# Substitutions in a minibinder against a Nif11 domain-containing protein

The binder covered a largely helical surface on a Nif11 domain-containing protein from Planktothricoides, running from a short loop along the later helices to the C-terminal tail. All structures and binding effects here came from computation, and none was measured.

Target sequence: MVSTNNWGITNETKEMFKHRVNPIVEHFLSTDTLFENLNRDEMIEVMVDAFSKNFSAEQLENMSDETLTAKIRSVLGLEALSHLFDDWTPEQIAEYEAAVKDVRRTW

Starting minibinder, 93 residues: MSVKERVEEVLDDNDADLDELRKAWRVFKPFYRQLRRRVRRKGRIPKFAEKTIEKAESLFDMIGDDFEIDQLKRALKIFFRIFEAMEVMLERA

A model of the two together, with the target as the first chain:
């Protein structure tokens, strides 16, 4: 089943999804410092994109609040991970990259 | 095959399905935690990286097995990079 970027939902379904997601995102952003650098409006759009690429409208309508909340938290975690190195200077990034090239891989 | 080699193979495989990614993630997690513990015990985390490593630890425990394919692959790529950084920290100090 391929439902890529064409979710095929009505504007009404999209607005209902955003309505359901908004308080969940606001809760996490206001209560967890791991997400302090994330913008709320951007995260709502991130949720629309992520869920529309991975779930049909019917799957979303049938998704429990508990499952939705857990998946939203995971997506927020991924966005926070994308910014882990934002505080590093170019010199620190270069030092890390050079060192990684020298590391012998043994496990 | 080592855990590191298994993770690299799954990440390079454009046709890897969700079951393969979940298996790679399950095998990777305990090795990542063990390496993290060793790095902390030896006191080899540089000061400029301490905050970043603490955030990574909190986010790692937050990321579950329930990701869809694209999400799980993205998470695994990020944590694999962090794992490589910790290997460097152990060897340099």
């Amino acid at each position: 089943m391929v439902s890529t970027n064409n979710w095929g939902i009505t504007n009404e379904t999209k607005e209902m999804f955003k309505h359901r997601v908004n308080p969940i995102v606001e809760h996490f952003l206001s209560t967890d410092t791991l997400f302090e650098n994330l913008n709320r409006d951007e995260m709502i759009e991130v949720m629309v994109d992520a869920f529309s690429k991975n779930f049909s409208a019917e799957q979303l309508e049938n998704m429990s609040d508990e499952t939705l909340t857990a998946k939203i938290r995971s997506v927020l975690g991924l966005e926070a991970l994308s910014h882990l190195f934002d505080d590093w200077t170019p010199e620190q990034i270069a030092e890390y990259e050079a060192a990684v090239k020298d590391v012998r891989r043994t496990w | 095959m080592s855990v590191k080699e298994r993770v690299e193979e799954v990440l390079d495989d454009n046709d890897a399905d969700l079951d393969e990614l979940r298996k790679a993630w399950r095998v990777f997690k305990p090795f990542y935690r063990q390496l993290r513990r060793r790095v902390r015990r030896k006191g080899r985390i540089p000061k400029f990286a301490e905050k970043t490593i603490e955030k990574a630890e909190s986010l790692f425990d937050m990321i579950g097995d329930d990701f869809e394919i694209d999400q799980l692959k993205r998470a695994l790529k990020i944590f694999f990079r962090i794992f490589e950084a910790m290997e460097v920290m152990l060897e340099r100090a």

At the outset, the binder's third helix lay against the target's Leu34, Leu81, Leu84, Phe85 and Trp88, while its fourth reached toward the target's Tyr96, Val100 and Trp107. Every substitution below was in the binder. Each mutant was built on and compared with the template, the best design up to that point, and was set aside unless it improved on it.

## Glu8→Leu, Ala49→Phe and Glu84→Asp

If I had to sum up the prediction for this mutant, it would be "much better". Glu8 had made no steady contact, whereas leucine lay against the target's Arg105 and Trp107. Phe49 kept alanine's contact with the target's Trp88 and also reached Tyr96, plausibly filling space between the rings. Position 84 exchanged the target's Val100 for Val103 and gained a salt bridge to Arg105. The binder's Leu11 and Asp12 also engaged the terminal tryptophan. No one substitution could take the credit, and all three entered the new template.

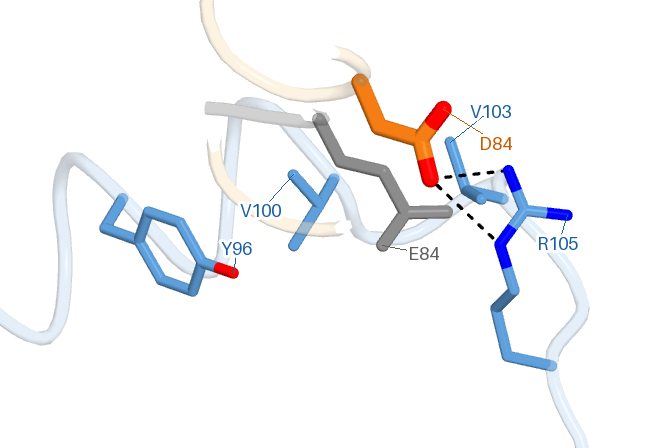
Glu84→Asp, with the old side chain in gray, the new one in orange and the target's Tyr96, Val100, Val103 and Arg105 in blue. In every panel, a dashed line is a polar contact in that particular model; the text goes by what most predictions agree on, which may be fewer bonds.

## Phe49→Gln and Met62→Asp

Of the two, template and mutant, the template was predicted to bind far better. Phe49 had rested on the target's Trp88 and Tyr96, and Met62 on its Phe35 and Arg73. The mutant could not be placed reliably, so its contacts were unknown. Making both hydrophobic side chains polar probably undermined two separate footholds.

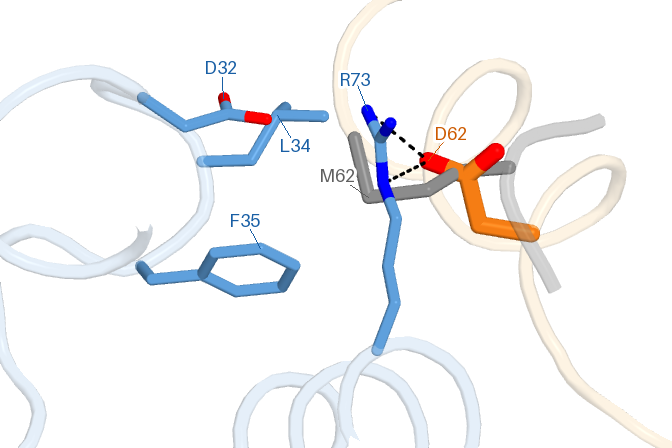
Met62→Asp near the target's Leu34, Phe35 and Arg73.

## Thr52→Pro and Met62→Leu

The binder bearing this pair was expected to hold the target less well than the template. Pro52 still met the target's Leu84, Phe85 and Trp88 but lost threonine's hydrogen bond to Trp88. Leu62 preserved methionine's contacts and added a backbone hydrogen bond to the target's Ser74, while the binder's Ile63 lost touch with Leu78 and Leu81. I suspected the proline, which has no hydroxyl and tends to distort helices.

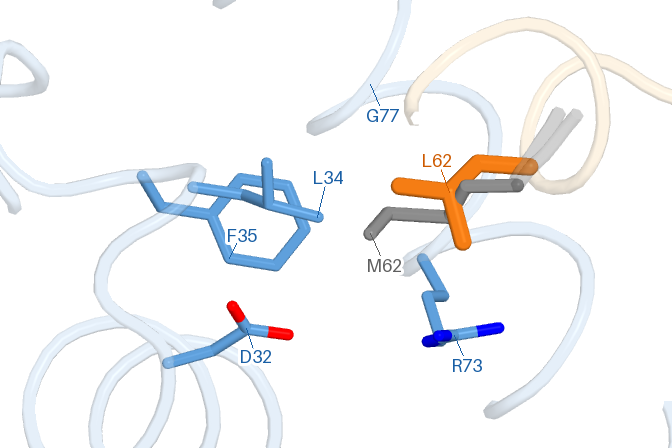
Met62→Leu beside the target's Phe35, Arg73 and Gly77.

## Leu8→Ala and Met62→Ile

These substitutions were a large predicted gain for binding. Ile62 retained the target's Phe35 and Arg73 and added Gly77, where the absence of a side chain may have let a branched residue sit close. Ala8 gave up leucine's contacts with the target's Arg105 and Trp107, so those were evidently dispensable. The contacts explained the size of the gain only partly, and neither change was tried alone. This mutant became the template.

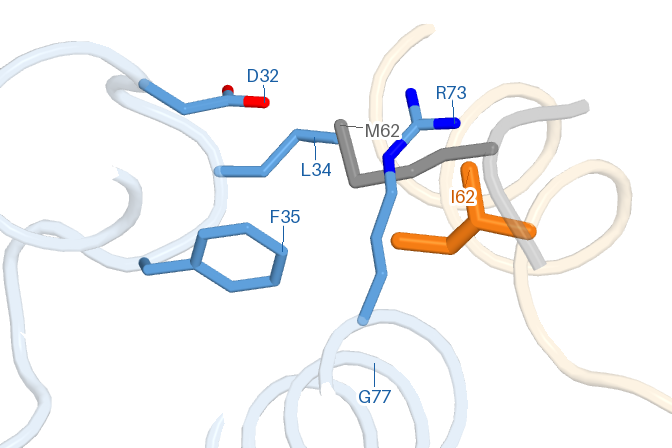
Met62→Ile with the target's Phe35, Arg73 and Gly77.

## Lys4→Pro, Phe48→Pro and Ile82→Ala

In brief, the prediction was "much worse". Phe48 had spanned the target's Trp88, Gln92 and Glu95, but proline reached only Gln92. Ala82 no longer met the target's Phe85 as isoleucine had. Pro4 removed a positive charge from beside the target's Arg105, but any relief was apparently outweighed by lost packing or the strain of two helical prolines.

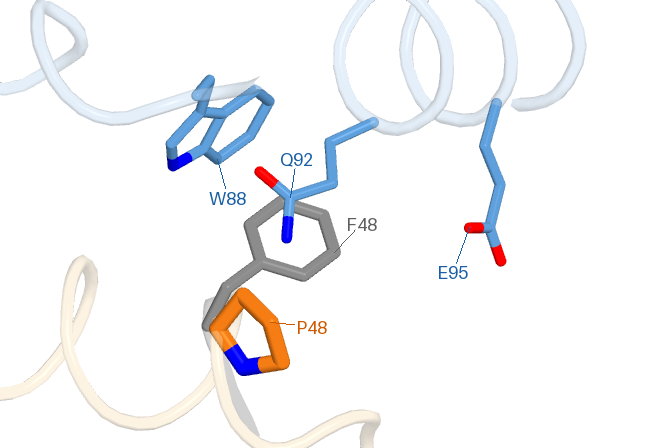
Phe48→Pro near the target's Trp88, Gln92 and Glu95.

## Phe49→His, Asp66→Arg and Phe80→Leu

Between this mutant and the template, the computed advantage lay heavily with the template. His49 kept the target's Trp88 and hydrogen-bonded to Glu95, but let go of Tyr96. In the binder's loop, Arg66 brushed the target's Val75 instead of forming aspartate's salt bridge with Lys71. Leu80 kept phenylalanine's partners, the target's Arg105 and Trp107. The charge reversal and the lost ring contact were both plausible causes.

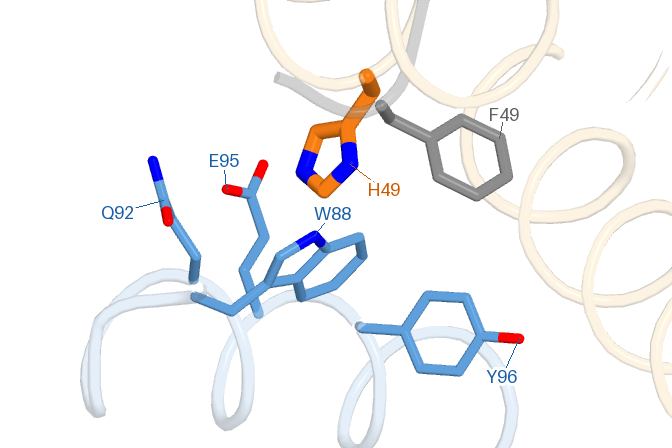
Phe49→His among the target's Trp88, Glu95 and Tyr96.

## Phe48→Pro and Ile78→Lys

A binder carrying these changes was predicted to stick far less well than the template. Pro48 again gave up the target's Trp88 and Glu95, despite a backbone hydrogen bond to Gln92. Ile78 had nestled against the target's Leu81 and Phe85, whereas lysine met Leu81 and Ser82. A charged side chain probably suited that hydrophobic patch poorly.

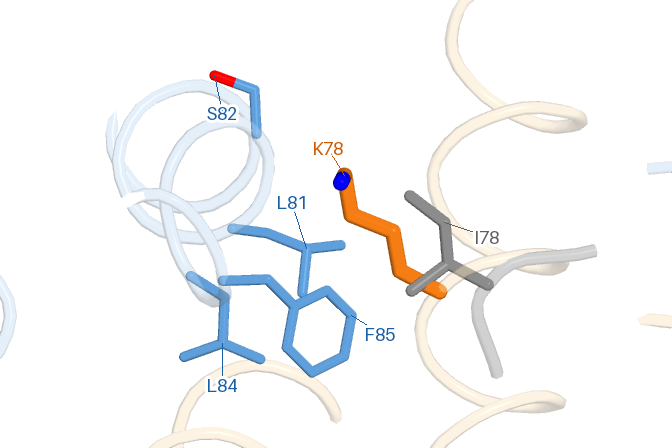
Ile78→Lys with the target's Leu81, Ser82 and Phe85.

## Thr52→Pro and Ile78→Lys

This combination was a large loss for predicted binding. Pro52 kept the target's Phe85 and Trp88 but lost Leu84 and the hydrogen bond. Lys78 held only the target's Leu81, having lost Phe85. The two changes thus appeared to loosen the same nonpolar patch from different binder helices.

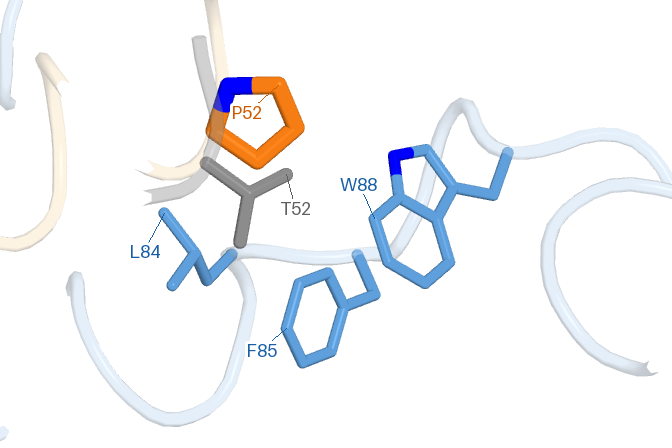
Thr52→Pro against the target's Leu84, Phe85 and Trp88.

## Thr52→Pro and Val88→Ile

My summary of the computed outcome would be "far worse". Ile88 was a mild change, adding the target's Val100 to valine's contact with Ala99. Pro52 again lost the target's Leu84 and the hydrogen bond to Trp88, and the binder's Ile78 slipped off Phe85. The proline seemed the likelier cause.

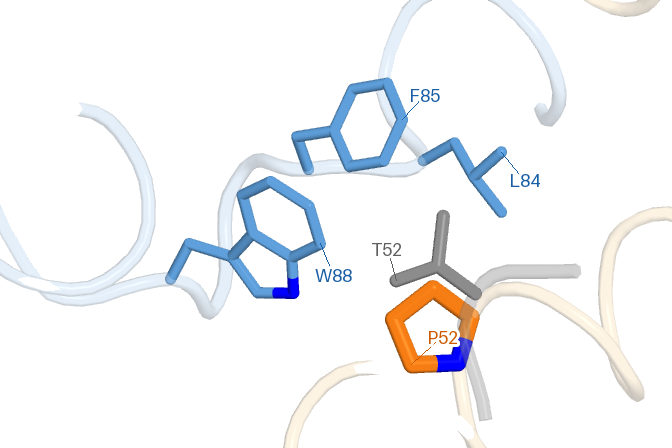
Thr52→Pro beside the target's Leu84, Phe85 and Trp88.

## Lys4→Pro and Thr52→Pro

Of the two designs, the template was by far the better predicted binder. Pro4 removed the like charge near the target's Arg105 and made no steady contact. Pro52 kept all three of threonine's packing partners but not its hydrogen bond to the target's Trp88. That bond had vanished in every Pro52 mutant, though its loss could not be separated from backbone strain or the accompanying substitutions.

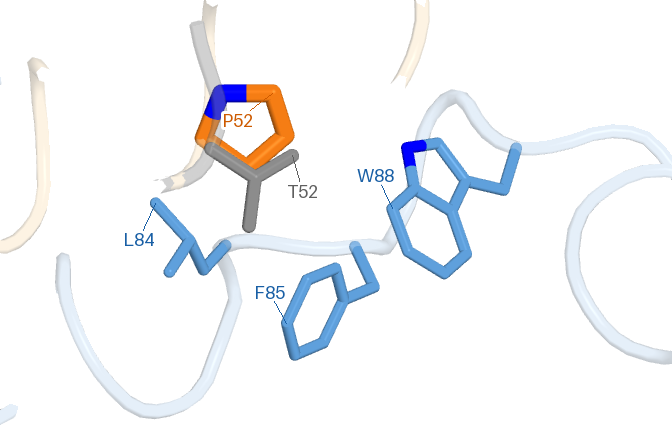
Thr52→Pro with the target's Leu84, Phe85 and Trp88.

## Phe48→Leu, Lys77→Arg and Phe79→Glu

With these three, the binder was expected to grip much more weakly than the template. Leu48 retained the target's Trp88 and Gln92 but fell short of Glu95. Arg77 lay on the target's Trp107 as lysine had. Glu79 still touched the target's Leu81, but replaced a ring with a carboxylate, and the cost of shielding that charge from water may have mattered most.

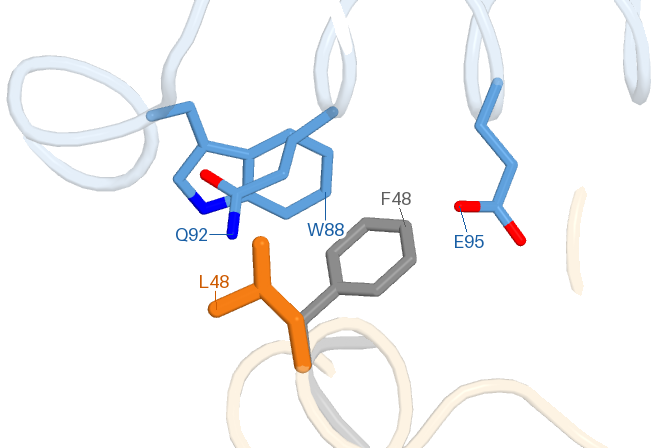
Phe48→Leu near the target's Trp88, Gln92 and Glu95.

## Phe80→Ser and Arg92→Ala

The pair came out as a heavy predicted loss. Arg92 had only grazed the target's Ala99, so alanine gave up little. Phe80 had lain against the target's Arg105 and Trp107, and serine kept only Trp107. That tryptophan also exchanged the binder's Leu11 and Asp12 for Lys4, Val7 and Phe28, suggesting that the tail resettled once the supporting ring was gone.

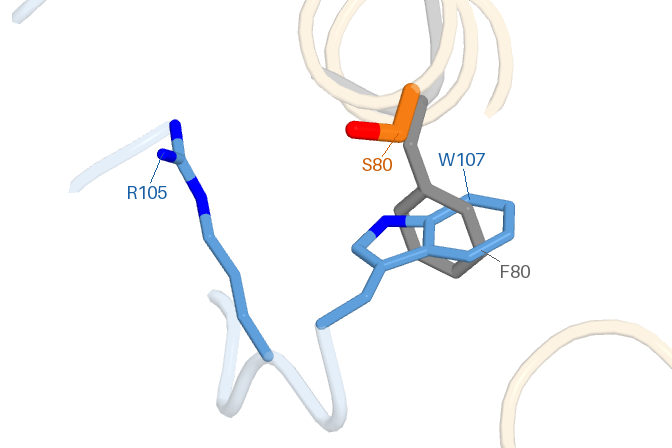
Phe80→Ser beside the target's Arg105 and Trp107.

## Lys55→Tyr, Arg81→Phe and Asp84→Tyr

Put shortly, the modelled result was "much worse". Tyr55 kept lysine's contacts with the target's Leu34 and Leu84, adding Ala80 and a hydrogen bond to the Leu34 backbone. Phe81, however, lost arginine's packing and hydrogen bond with the target's Trp107 and scarcely reached Val100. Tyr84 touched the target's Val103 and Trp107 but forfeited the Arg105 salt bridge. Extra rings seemed poor substitutes for polar links to the tail.

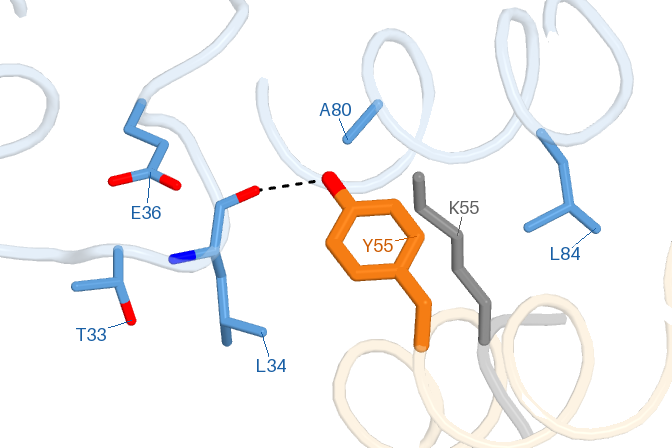
Lys55→Tyr with the target's Leu34, Ala80 and Leu84.

## Phe48→Ile, Ile63→Asp and Asp84→Glu

Set against this mutant, the template was predicted to bind much better. The binder shifted on the target, which blurred individual effects. Ile48 lost the target's Glu95, and Asp63 abandoned isoleucine's contacts with Gly77, Leu78 and Leu81, probably because a carboxylate prefers water. Glu84 paired with the target's Arg104 instead of Arg105 and left Val103.

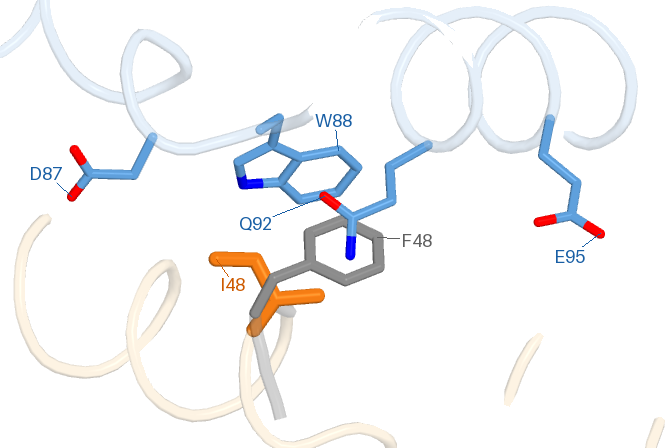
Phe48→Ile near the target's Trp88, Gln92 and Glu95.

## Phe48→Trp, Phe49→Ala and Leu59→Phe

The binder with this set was modelled as holding far less well than the template. Trp48 kept the same target partners as phenylalanine, and Phe59 kept leucine's (Leu34, Gly77, Ala80 and Leu81). Ala49 lost both the target's Trp88 and Tyr96, the most obvious cost. The binder's Lys55 and Ile62 also each lost a contact, so crowding by Phe59 may have contributed.

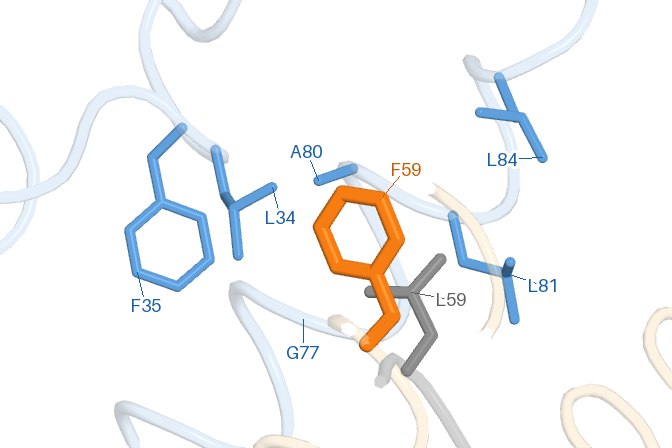
Leu59→Phe among the target's Leu34, Gly77, Ala80 and Leu81.

## Ile63→Glu and Gln71→Met

Together these were a loss for predicted binding. Met71 extended glutamine's contact with the target's Leu78 to Ser74 and Val75. Glu63, like aspartate before it, lost the target's Gly77, Leu78 and Leu81, and neighbouring Ile62 came away from Phe35, Arg73 and Gly77. An acid here seemed to release this whole stretch of the binder.

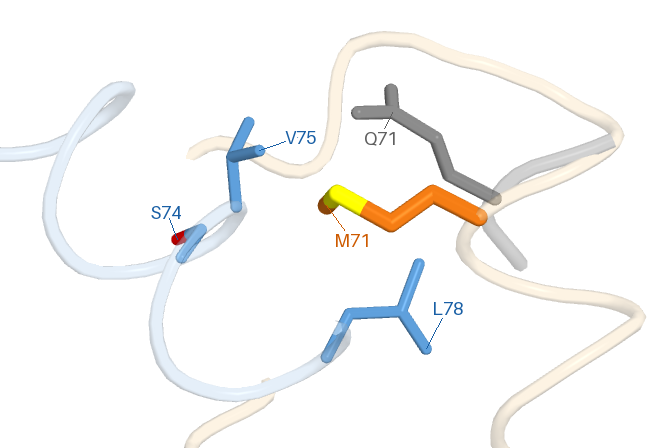
Gln71→Met, with the old binder laid onto the new pose, beside the target's Ser74, Val75 and Leu78.

## Pro46→Tyr and Ile78→Gly

I would sum up this prediction as "far worse". Tyr46, in a loop, lost proline's contact with the target's Glu95. Gly78 lost the target's Phe85 and hardly met Leu81, probably leaving a gap and weakening its own helix. The binder's Phe48 and Phe49 also parted from the target's Trp88 and Tyr96, respectively.

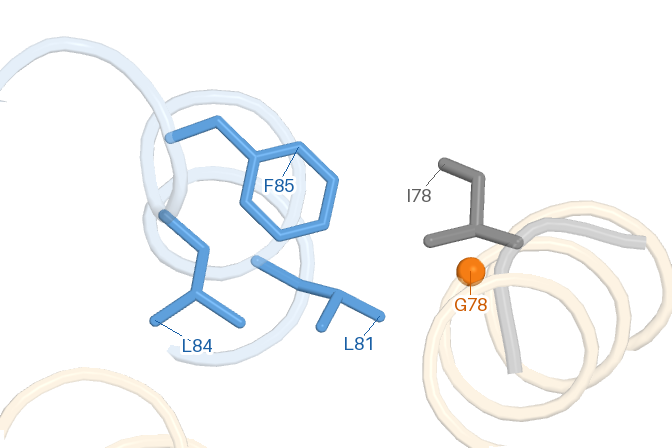
Ile78→Gly with the target's Leu81, Leu84 and Phe85.

## What this target wants from a binder

The best design was the template formed by Leu8→Ala and Met62→Ile. It differed from the start by Glu8→Ala, Ala49→Phe, Met62→Ile and Glu84→Asp, and was predicted to bind far better, with a confidently modelled interface.

Final sequence: MSVKERVAEVLDDNDADLDELRKAWRVFKPFYRQLRRRVRRKGRIPKFFEKTIEKAESLFDIIGDDFEIDQLKRALKIFFRIFDAMEVMLERA

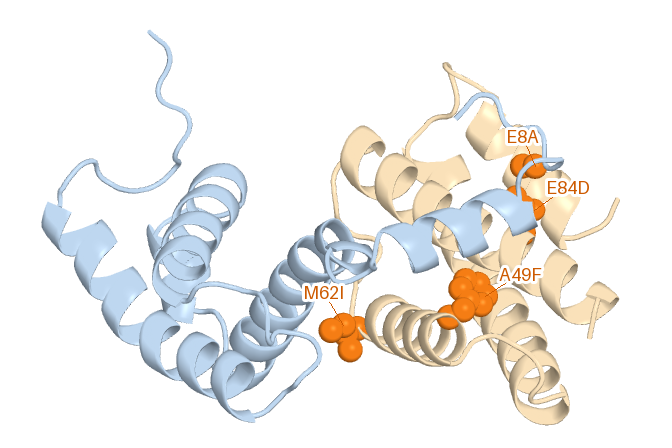
The final complex, with the target in pale blue, the binder in pale orange and side chains that differ from the start as orange spheres.

Because substitutions always came in groups, preferences at single positions remained inferences. The predictions favored hydrophobic binder residues along the target's surface from Phe35 and Gly77 to Phe85: Leu59, Ile62, Ile63, Ile78, Phe79 and Ile82. Around the target's Trp88 and Tyr96, they favored the binder's Phe48 and Phe49, with Thr52 supplying a hydrogen bond to the tryptophan.

At the target's tail, the favored mixture was the binder's Phe80 for packing, Asp12 and Arg81 for hydrogen bonds to Trp107, and Asp84 opposite Arg105. Alanine sufficed at binder position 8. At the other end, the binder's Asp66 complemented the target's Lys71.

The predictions disfavored designs with prolines in the binder's helices, charges at its positions 62, 63, 78 or 79, smaller side chains at its hydrophobic anchors, or rings in place of its polar links to the tail.